# Designing a helical minibinder against a DUF4939 domain

A tryptophan sits on one helix of the site examined here, its indole ring offering both a broad nonpolar face and an NH that can donate a hydrogen bond. The target is a DUF4939 domain-containing protein from the fish Astatotilapia calliptera, possibly one domain of it, and the binder is a 93-residue miniprotein. All structures and outcomes below are computed predictions, plausible but untested by experiment.

Target sequence: LEGDSSHPAPQETLAAATAGPSSAATPSSDGPLPSPEPFTGETEKCSGFLAQCSLIFCEQRRFHNNDGAKIAFFVQMLRDRALKWAQVVLNSDPEISFERFVASFKTVFNREECHM

Starting binder: HDDDDDDDVLEALLQAQKLLQTFQYLEKQFKEEQEELKALKRSSGSDDEDIEFAKMIIKSLMQLMEEKLKKIKEIFKDNSYAFRMFERRFFRN

Predicted structure:
Amino acid sequence: LEGDSSHPAPQETLAAATAGPSSAATPSSDGPLPSPEPFTGETEKCSGFLAQCSLIFCEQRRFHNNDGAKIAFFVQMLRDRALKWAQVVLNSDPEISFERFVASFKTVFNREECHM
Amino acid sequence: HDDDDDDDVLEALLQAQKLLQTFQYLEKQFKEEQEELKALKRSSGSDDEDIEFAKMIIKSLMQLMEEKLKKIKEIFKDNSYAFRMFERRFFRN
């Protein structure tokens, strides 16, 4: 059958392995930009969360033109119902672009459309 | 002759079936969220933010479900007979 899932295993392993919650504790160090505060679904915190993610995506080359990396990082910072929602979206559209993923996210948590 | 056409039709049916499975998954999530919204409204101690969150999730799920149906129709746009067969077999109506 088409179960020769050789494509996603390397990328999936990277993203799934970072499901470790230790990433939720932001290490305040001299290293790269600090991780955003984990987002649990509070509407008032959505704009700040998005802004911090955007800064990180601009600053680090591993995210340039790499929607998968952006989504993986974004999702690992989600908690509770925000994470559940993200899992639903990704299960429904594994090939989703980051732009569409964030637009869907904003519809639920920020109610503002992304005009990027 | 036949191999290319059969492979194309099989591919379309497999893609549509996967989209239908995804639609059914979304439909389950949608029903669960509707029950959550109902429970929130009934408890009277519920936060307005929780109610609005449930409504927005429901809206998002409806949009995702619509997108899956649109993709299924697009797969069969050149073969409406096959789409009707697929629809009757898997949607029941």

In the starting model, the binder's first helix lay along target Val88, Asn91 and Ser92. Its second helix met the tryptophan, Trp85, along with target Val108 and Phe109, and formed salt bridges to target Arg81 and Arg100. Each round made substitutions in the reference, the best binder up to that point, and was compared with it.

## 1. Ser60Thr + Lys68Val

Predicted affinity decreased sharply. In the reference, binder Ser60 hydrogen-bonded to target Trp85, and binder Lys68 to the backbone of target Ser92. The variant could not be placed reliably. Threonine retains a hydroxyl, whereas valine has no side-chain donor, so losing the lysine was the likelier cause.

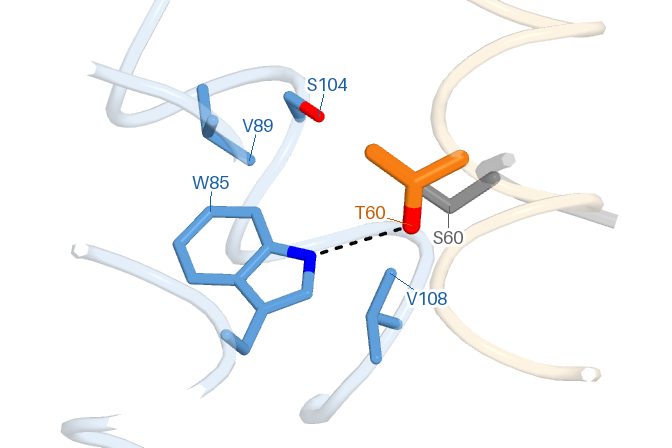
Ser60Thr near target Trp85, Val89, Ser104 and Val108, with the old side chain gray, the new one orange and target residues blue. These views use one predicted model apiece and draw its polar contacts as dashes; the text goes by what most predictions agree on, which may be fewer bonds.

## 2. Leu26His + Phe53Gln

This pair ranked far lower and left the binding mode uncertain. Binder Leu26 had rested against target Ser92, and binder Phe53 against target Arg81, Val108 and Phe109. Both replacements were more polar, which probably gave up favorable burial of nonpolar surface.

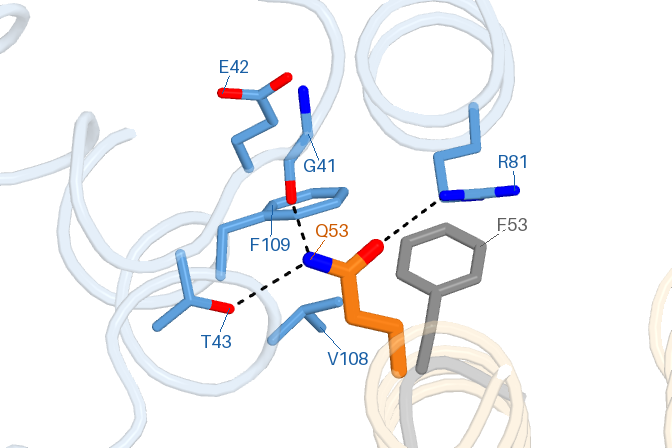
Phe53Gln among target Thr43, Arg81, Val108 and Phe109.

## 3. Leu14His + Gln29Met

Predicted binding was reduced. Binder Gln29 had leaned on target Val88, while binder Leu14 had no consistent contact with the target. Methionine might seem a natural partner for valine, but no dependable complex emerged, and the contacts did not explain the decline.

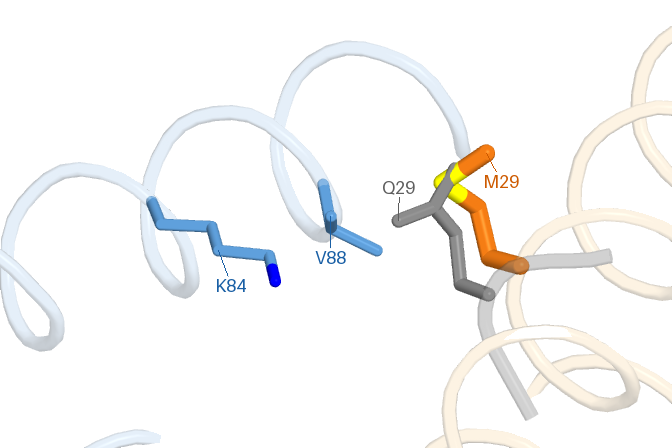
Gln29Met beside target Lys84 and Val88.

## 4. Thr22Met + Ser60Leu + Leu64Met

The variant was inferior by the score, with its position on the target unresolved. Binder Thr22 had touched target Ser92, and binder Leu64 had grazed target Val89 and Ser92. Leucine at binder position 60 could not hydrogen-bond to target Trp85, a plausible cost, though the two methionines may also have contributed.

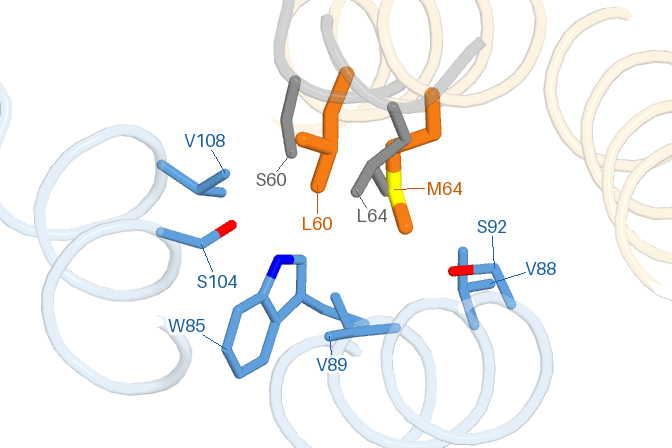
Ser60Leu + Leu64Met near target Trp85, Val88, Val89 and Ser92.

## 5. Lys18Arg + Glu49Asp + Glu67Leu

Predicted affinity increased, and this variant became the reference. Binder Arg18 just reached target Glu95, where lysine had made no lasting contact. Binder Glu49 had hydrogen-bonded to the backbone of target Thr43; Asp49 instead made a backbone hydrogen bond with target Arg81. Binder Leu67 traded a salt bridge with target Arg100 for packing against it, a reminder that arginine also has a nonpolar stem.

The whole binder shifted. Its Thr22 moved from target Ser92 to Asp93, its Gln29 gained target Ser92 and its Phe53 gained target Lys84, while its Tyr25 lost target Val88 and Asn91. No single substitution could be credited.

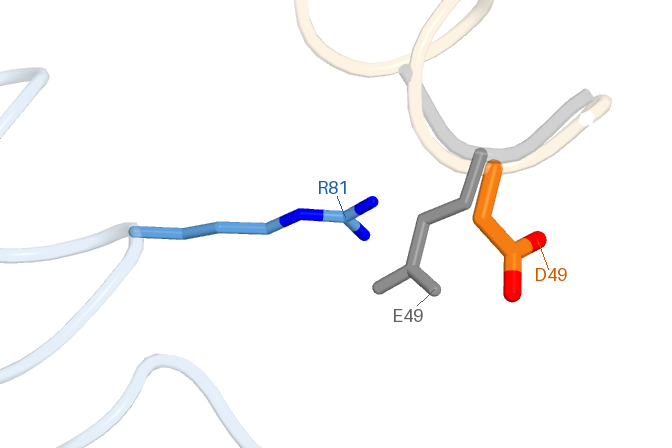
Glu49Asp beside target Arg81, with the old binder superimposed on the new pose.

## 6. Met56Gln + Asp78Gln

These substitutions were predicted to be deleterious. Binder Gln56 still lay against target Val108, as methionine had, and binder loop position 78 had no regular target contact in either form. The contacts therefore gave little explanation, although a polar amide may suit a valine neighbor less well than a thioether does.

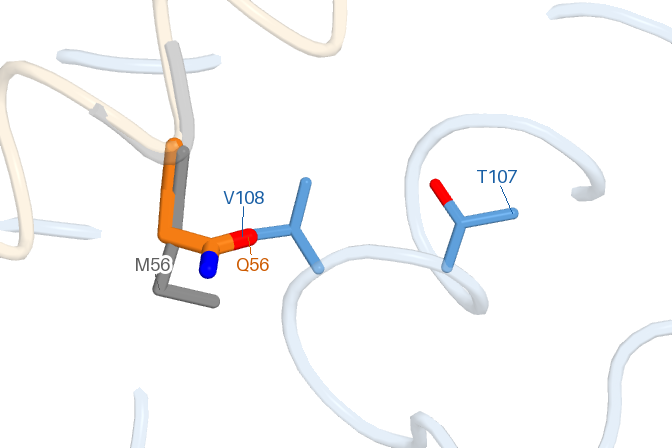
Met56Gln next to target Thr107 and Val108.

## 7. Asp50Tyr + Phe53Trp

Predicted binding was greatly reduced, and no reliable arrangement was found. Tyrosine removed the charge with which binder Asp50 had paired with target Arg81. Binder Phe53 had fitted among target Arg81, Lys84, Trp85 and Phe109, where a larger ring may have been crowded.

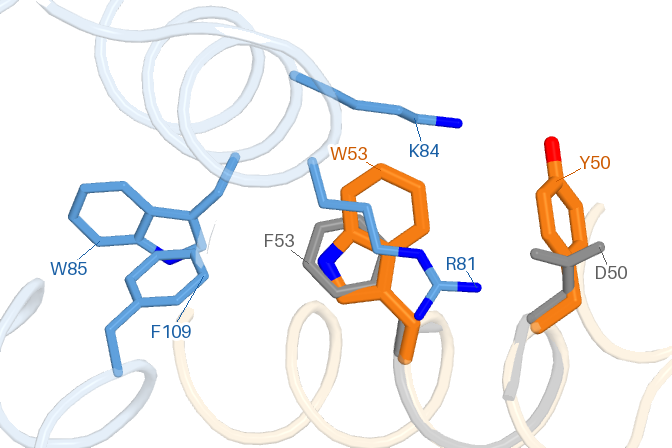
Phe53Trp + Asp50Tyr near target Arg81, Lys84, Trp85 and Phe109, with the variant superimposed on the earlier pose.

## 8. Arg18Phe + Ser60Met

The design ranked much lower and could not be docked with confidence. Binder Arg18 had brushed target Glu95, and binder Ser60 had both touched and hydrogen-bonded to target Trp85. Two polar side chains had become bulky and nonpolar, probably a poor match for those partners.

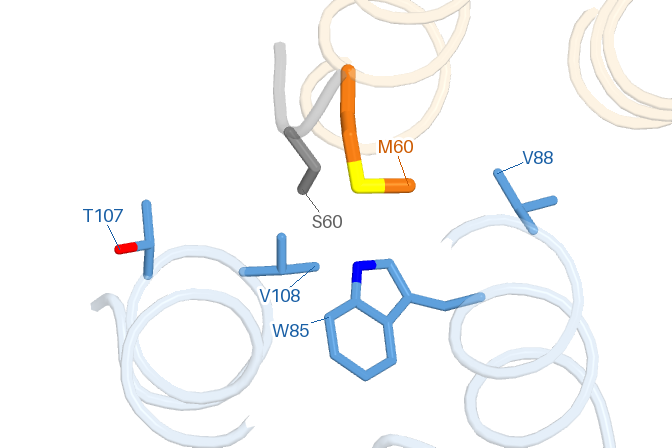
Ser60Met among target Trp85, Val88, Thr107 and Val108.

## 9. Leu67Met + Lys68Ile

A large decrease in predicted affinity followed, with no trustworthy placement. Binder Leu67 had rested on target Arg100, and binder Lys68 now formed a salt bridge with target Asp93 in the reference. Methionine was a mild change, but isoleucine erased the charge. Together with round 1, this suggested that position 68 needed a long, polar side chain.

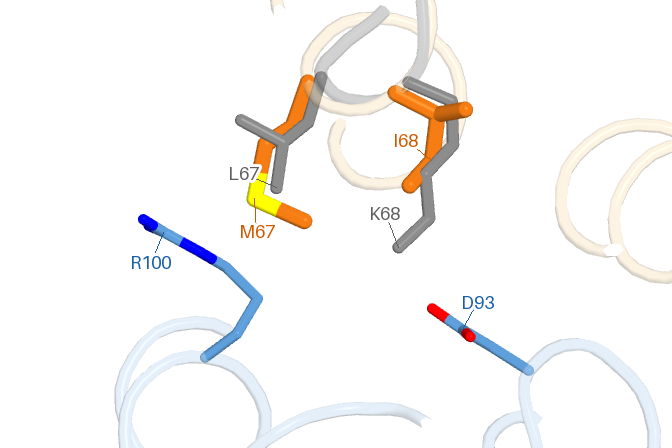
Leu67Met + Lys68Ile near target Asp93 and Arg100, with the variant superimposed on the earlier pose.

## 10. Ile57Val + Ser60Ala

This pair was predicted to be strongly deleterious, and its binding mode was unclear. Binder Ile57 had lain against target Lys84 and Val88, and valine shortened it by one carbon. Alanine removed the binder hydroxyl that had bonded to target Trp85. Small size alone may therefore not suffice at position 60, although the effects were not separated.

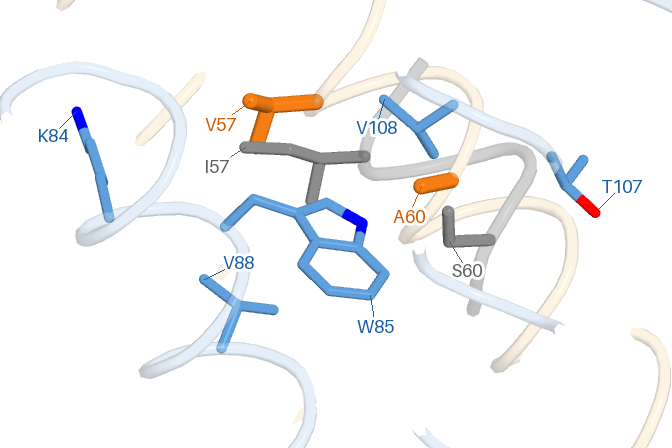
Ser60Ala + Ile57Val near target Lys84, Trp85, Val88 and Val108.

## 11. Thr22Ile + Glu32Lys

The variant was superior by the score and replaced the reference. Binder Thr22 had touched target Asp93; Ile22 reached both Asp93 and Glu95, and binder Arg18 also settled against Glu95. Isoleucine kept threonine's branching while adding nonpolar bulk, which may have improved the fit to this loop. Binder position 32 made no persistent contact, but its charge reversal could have helped indirectly.

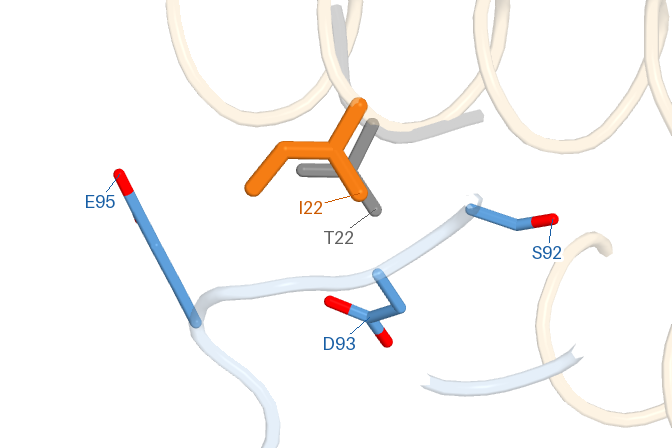
Thr22Ile beside target Ser92, Asp93 and Glu95.

## 12. Glu33Ala + Met56Gln

Predicted affinity fell steeply. Binder Glu33 had touched target Val88, a contact that alanine lost. Binder Met56 had spanned target Val108 and Arg111, whereas glutamine kept only Val108. Binder Gln29 also left target Val88, and binder Leu64 left target Arg100. Met56Gln had now appeared in two lower-ranked variants, pointing to a preference for methionine.

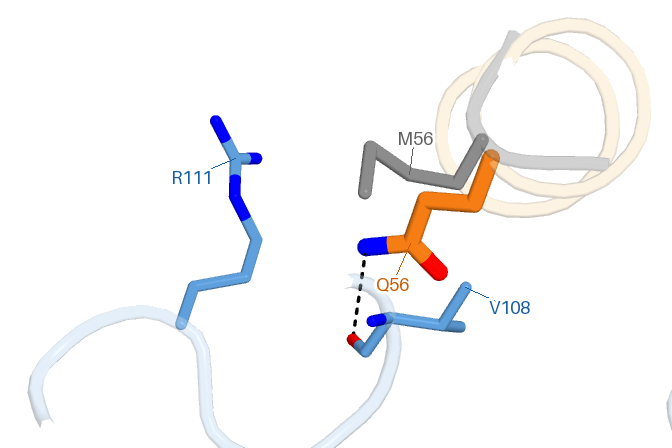
Met56Gln near target Val108 and Arg111, with the old binder superimposed on the new pose.

## 13. Asp50Glu + Ile57Val

Though chemically conservative, this pair ranked lower. Binder Glu50 only grazed target Arg81, where aspartate had formed a salt bridge. Binder Val57 kept target Val88 but lost Lys84. Side-chain length apparently mattered, even with charge and hydrophobic character preserved.

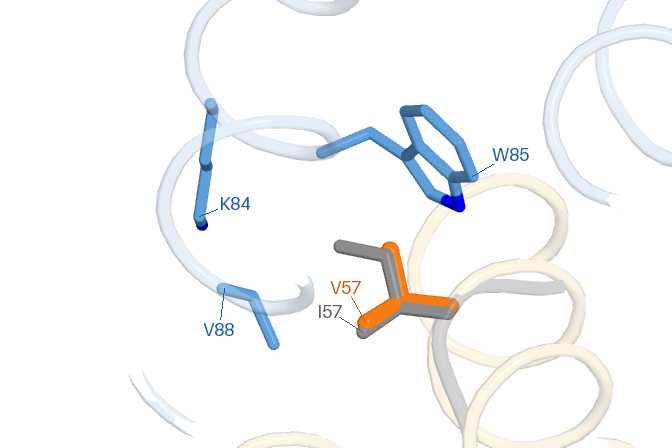
Ile57Val beside target Lys84, Trp85 and Val88.

## 14. Arg18Tyr + Asp50Ile + Leu64Ile

Predicted binding was much reduced, and the model gave no dependable complex. The substitutions removed the charges behind two salt bridges, binder Arg18 to target Glu95 and binder Asp50 to target Arg81. They also reshaped binder Leu64, which had nestled against target Ile96 and Arg100. The lost charges were the more obvious suspects.

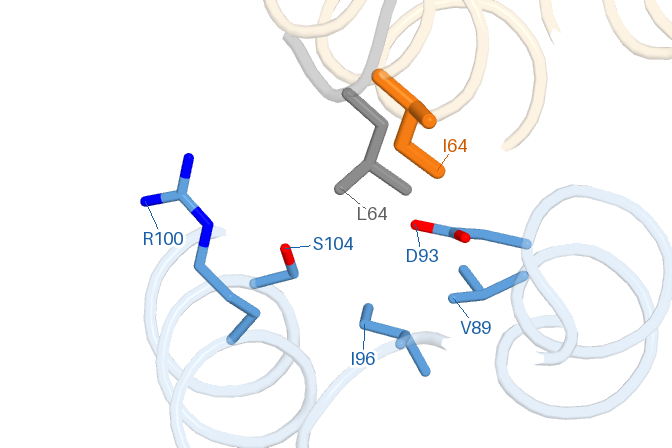
Leu64Ile among target Val89, Asp93, Ile96 and Arg100.

## 15. Arg18Asp + Ile22Leu

The result was far inferior by the score. Binder Asp18 lost the salt bridge and all regular contact with target Glu95, as might be expected of like charges. Binder Leu22 kept target Glu95 but lost Asp93. The disturbance spread: binder Tyr25 left target Ser92, and binder Leu64 left target Ile96 and Arg100.

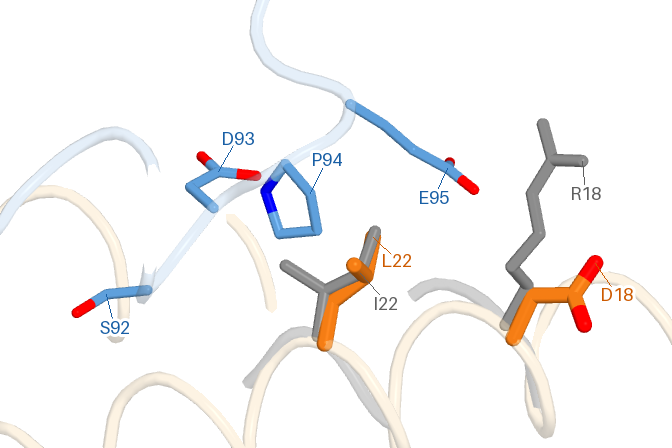
Ile22Leu + Arg18Asp along target Ser92, Asp93, Pro94 and Glu95.

## 16. Arg18Asn + Ile22Leu + Leu64Arg

This combination also ranked far lower, with no reliable placement. Binder Asn18 lacked the charge and reach to pair with target Glu95, and leucine again replaced the binder isoleucine that had bridged target Asp93 and Glu95. Arginine at binder position 64 would have put positive charge beside target Ile96 and Arg100, probably unfavorably.

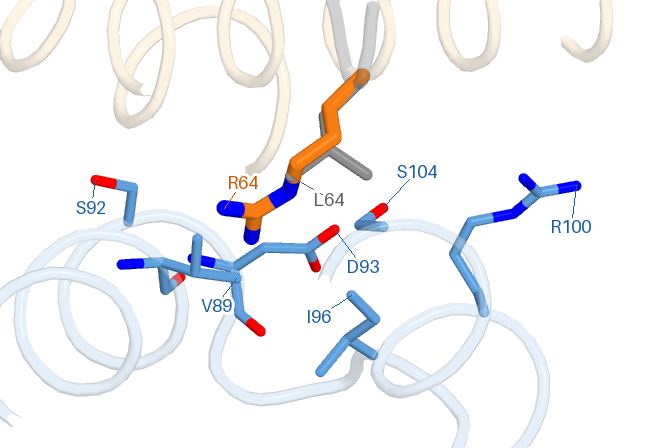
Leu64Arg near target Val89, Asp93, Ile96 and Arg100, with the variant superimposed on the earlier pose.

## 17. Gln15Arg + Tyr25Arg

Predicted binding was improved, making this the new reference. Binder Tyr25 had lain against target Ser92, whereas Arg25 lay against Pro94. Binder position 15 made no stable contact before or after, and binder Glu33 lost target Val88. These contacts did not clearly explain the gain; added positive charge may have complemented the target's acidic Asp93 and Glu95.

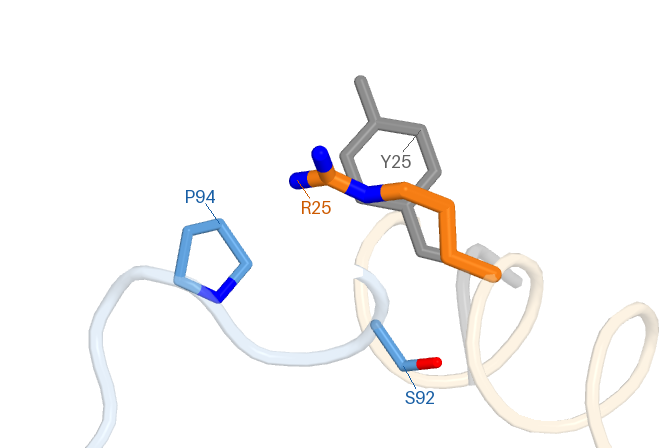
Tyr25Arg beside target Ser92 and Pro94.

## 18. Ser60Thr + Leu61Ile

The pair was predicted to be about neutral, and the reference was kept. Binder Thr60 preserved serine's hydrogen bond and packing with target Trp85, and binder Ile61 touched target Val88 as leucine had. Binder Gln29 gained target Ser92, while binder Leu64 lost target Val89. This tolerance of threonine strengthened the suspicion that Lys68Val had caused the decline in round 1.

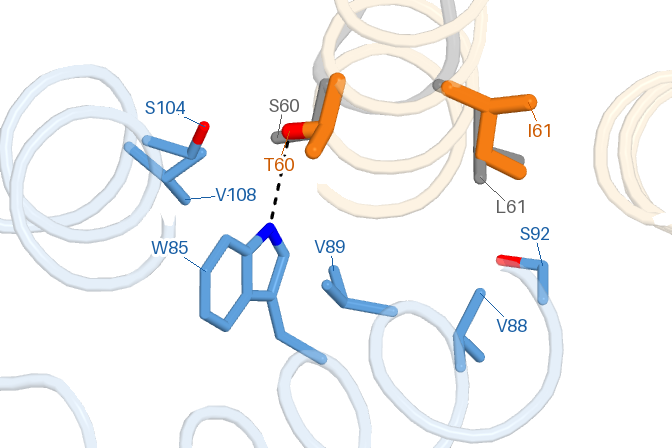
Ser60Thr + Leu61Ile near target Trp85, Val88, Val89 and Val108.

## 19. Ile22Val + Ser60His + Gln63Asn

Predicted affinity decreased greatly. Binder His60 kept the hydrogen bond to target Trp85, added one to Thr107, and touched Ser104 and Val108. Binder Ile57 gained target Trp85, and binder Glu33 formed a salt bridge with target Lys84.

However, binder Val22 kept only target Asp93, and binder Asn63 lost glutamine's faint contact with target Thr107. Binder Arg18, Phe53 and Met56 lost packing against target Glu95, Trp85 and Arg111, respectively. The new contacts apparently failed to compensate for the established ones.

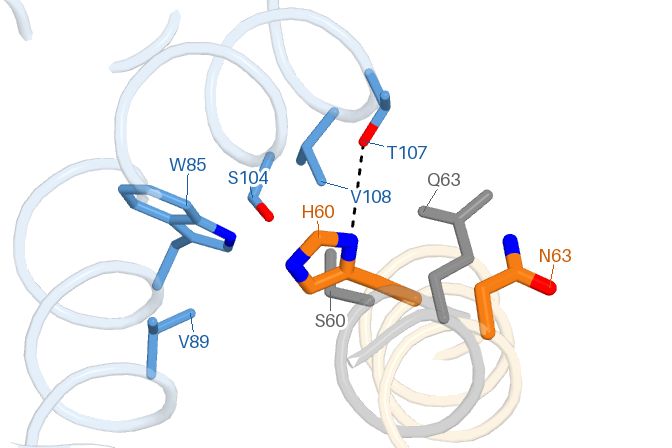
Ser60His + Gln63Asn near target Trp85, Ser104, Thr107 and Val108.

## What the predictions favor at this site

The best design came from round 17. It ranked far above the start, and its interface was modelled with confidence. It carried Lys18Arg + Glu49Asp + Glu67Leu, then Thr22Ile + Glu32Lys, then Gln15Arg + Tyr25Arg.

Final binder: HDDDDDDDVLEALLRAQRLLQIFQRLEKQFKKEQEELKALKRSSGSDDDDIEFAKMIIKSLMQLMELKLKKIKEIFKDNSYAFRMFERRFFRN

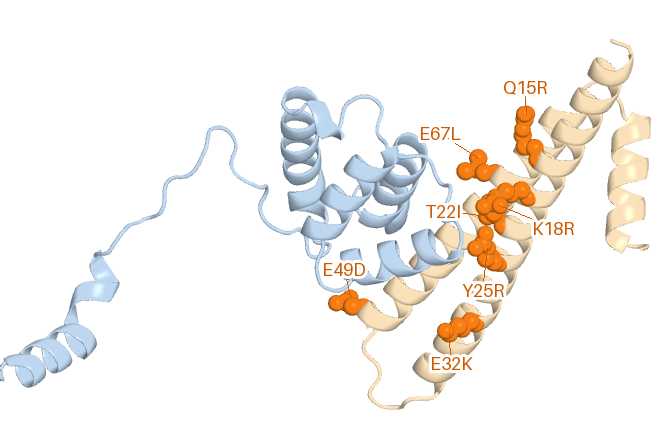
The final complex, with the target pale blue, the binder pale orange and side chains that differ from the start as orange spheres.

Because substitutions always came in groups, preferences at individual positions remain inferences. At the center, the predictions favor a small hydroxyl side chain at binder position 60, serine or threonine, bonded to target Trp85. Nonpolar binder residues surround it: Phe53 against target Arg81, Lys84, Trp85 and Phe109; Met56 against Val108 and Arg111; Ile57 against Lys84; leucine or isoleucine at 61 against Val88; Leu64 against Val89 and Ile96; and Leu67 against Arg100.

Around this core, the predictions favor three salt bridges: binder Asp50 to target Arg81, binder Lys68 to target Asp93, and binder Arg18 to target Glu95. The binder's first helix completes the interface, with Ile22 on target Asp93 and Glu95, Arg25 on Pro94, Leu26 on Ser92 and Gln29 on Val88.

They argue against removing or reversing those bridging charges, putting polar groups at binder positions 53, 56 or 64, and giving position 60 a bulky or nonpolar side chain. Even close analogues deserve caution, since glutamate at 50, valine at 57, and leucine or valine at 22 all lost modelled contacts in lower-ranked designs.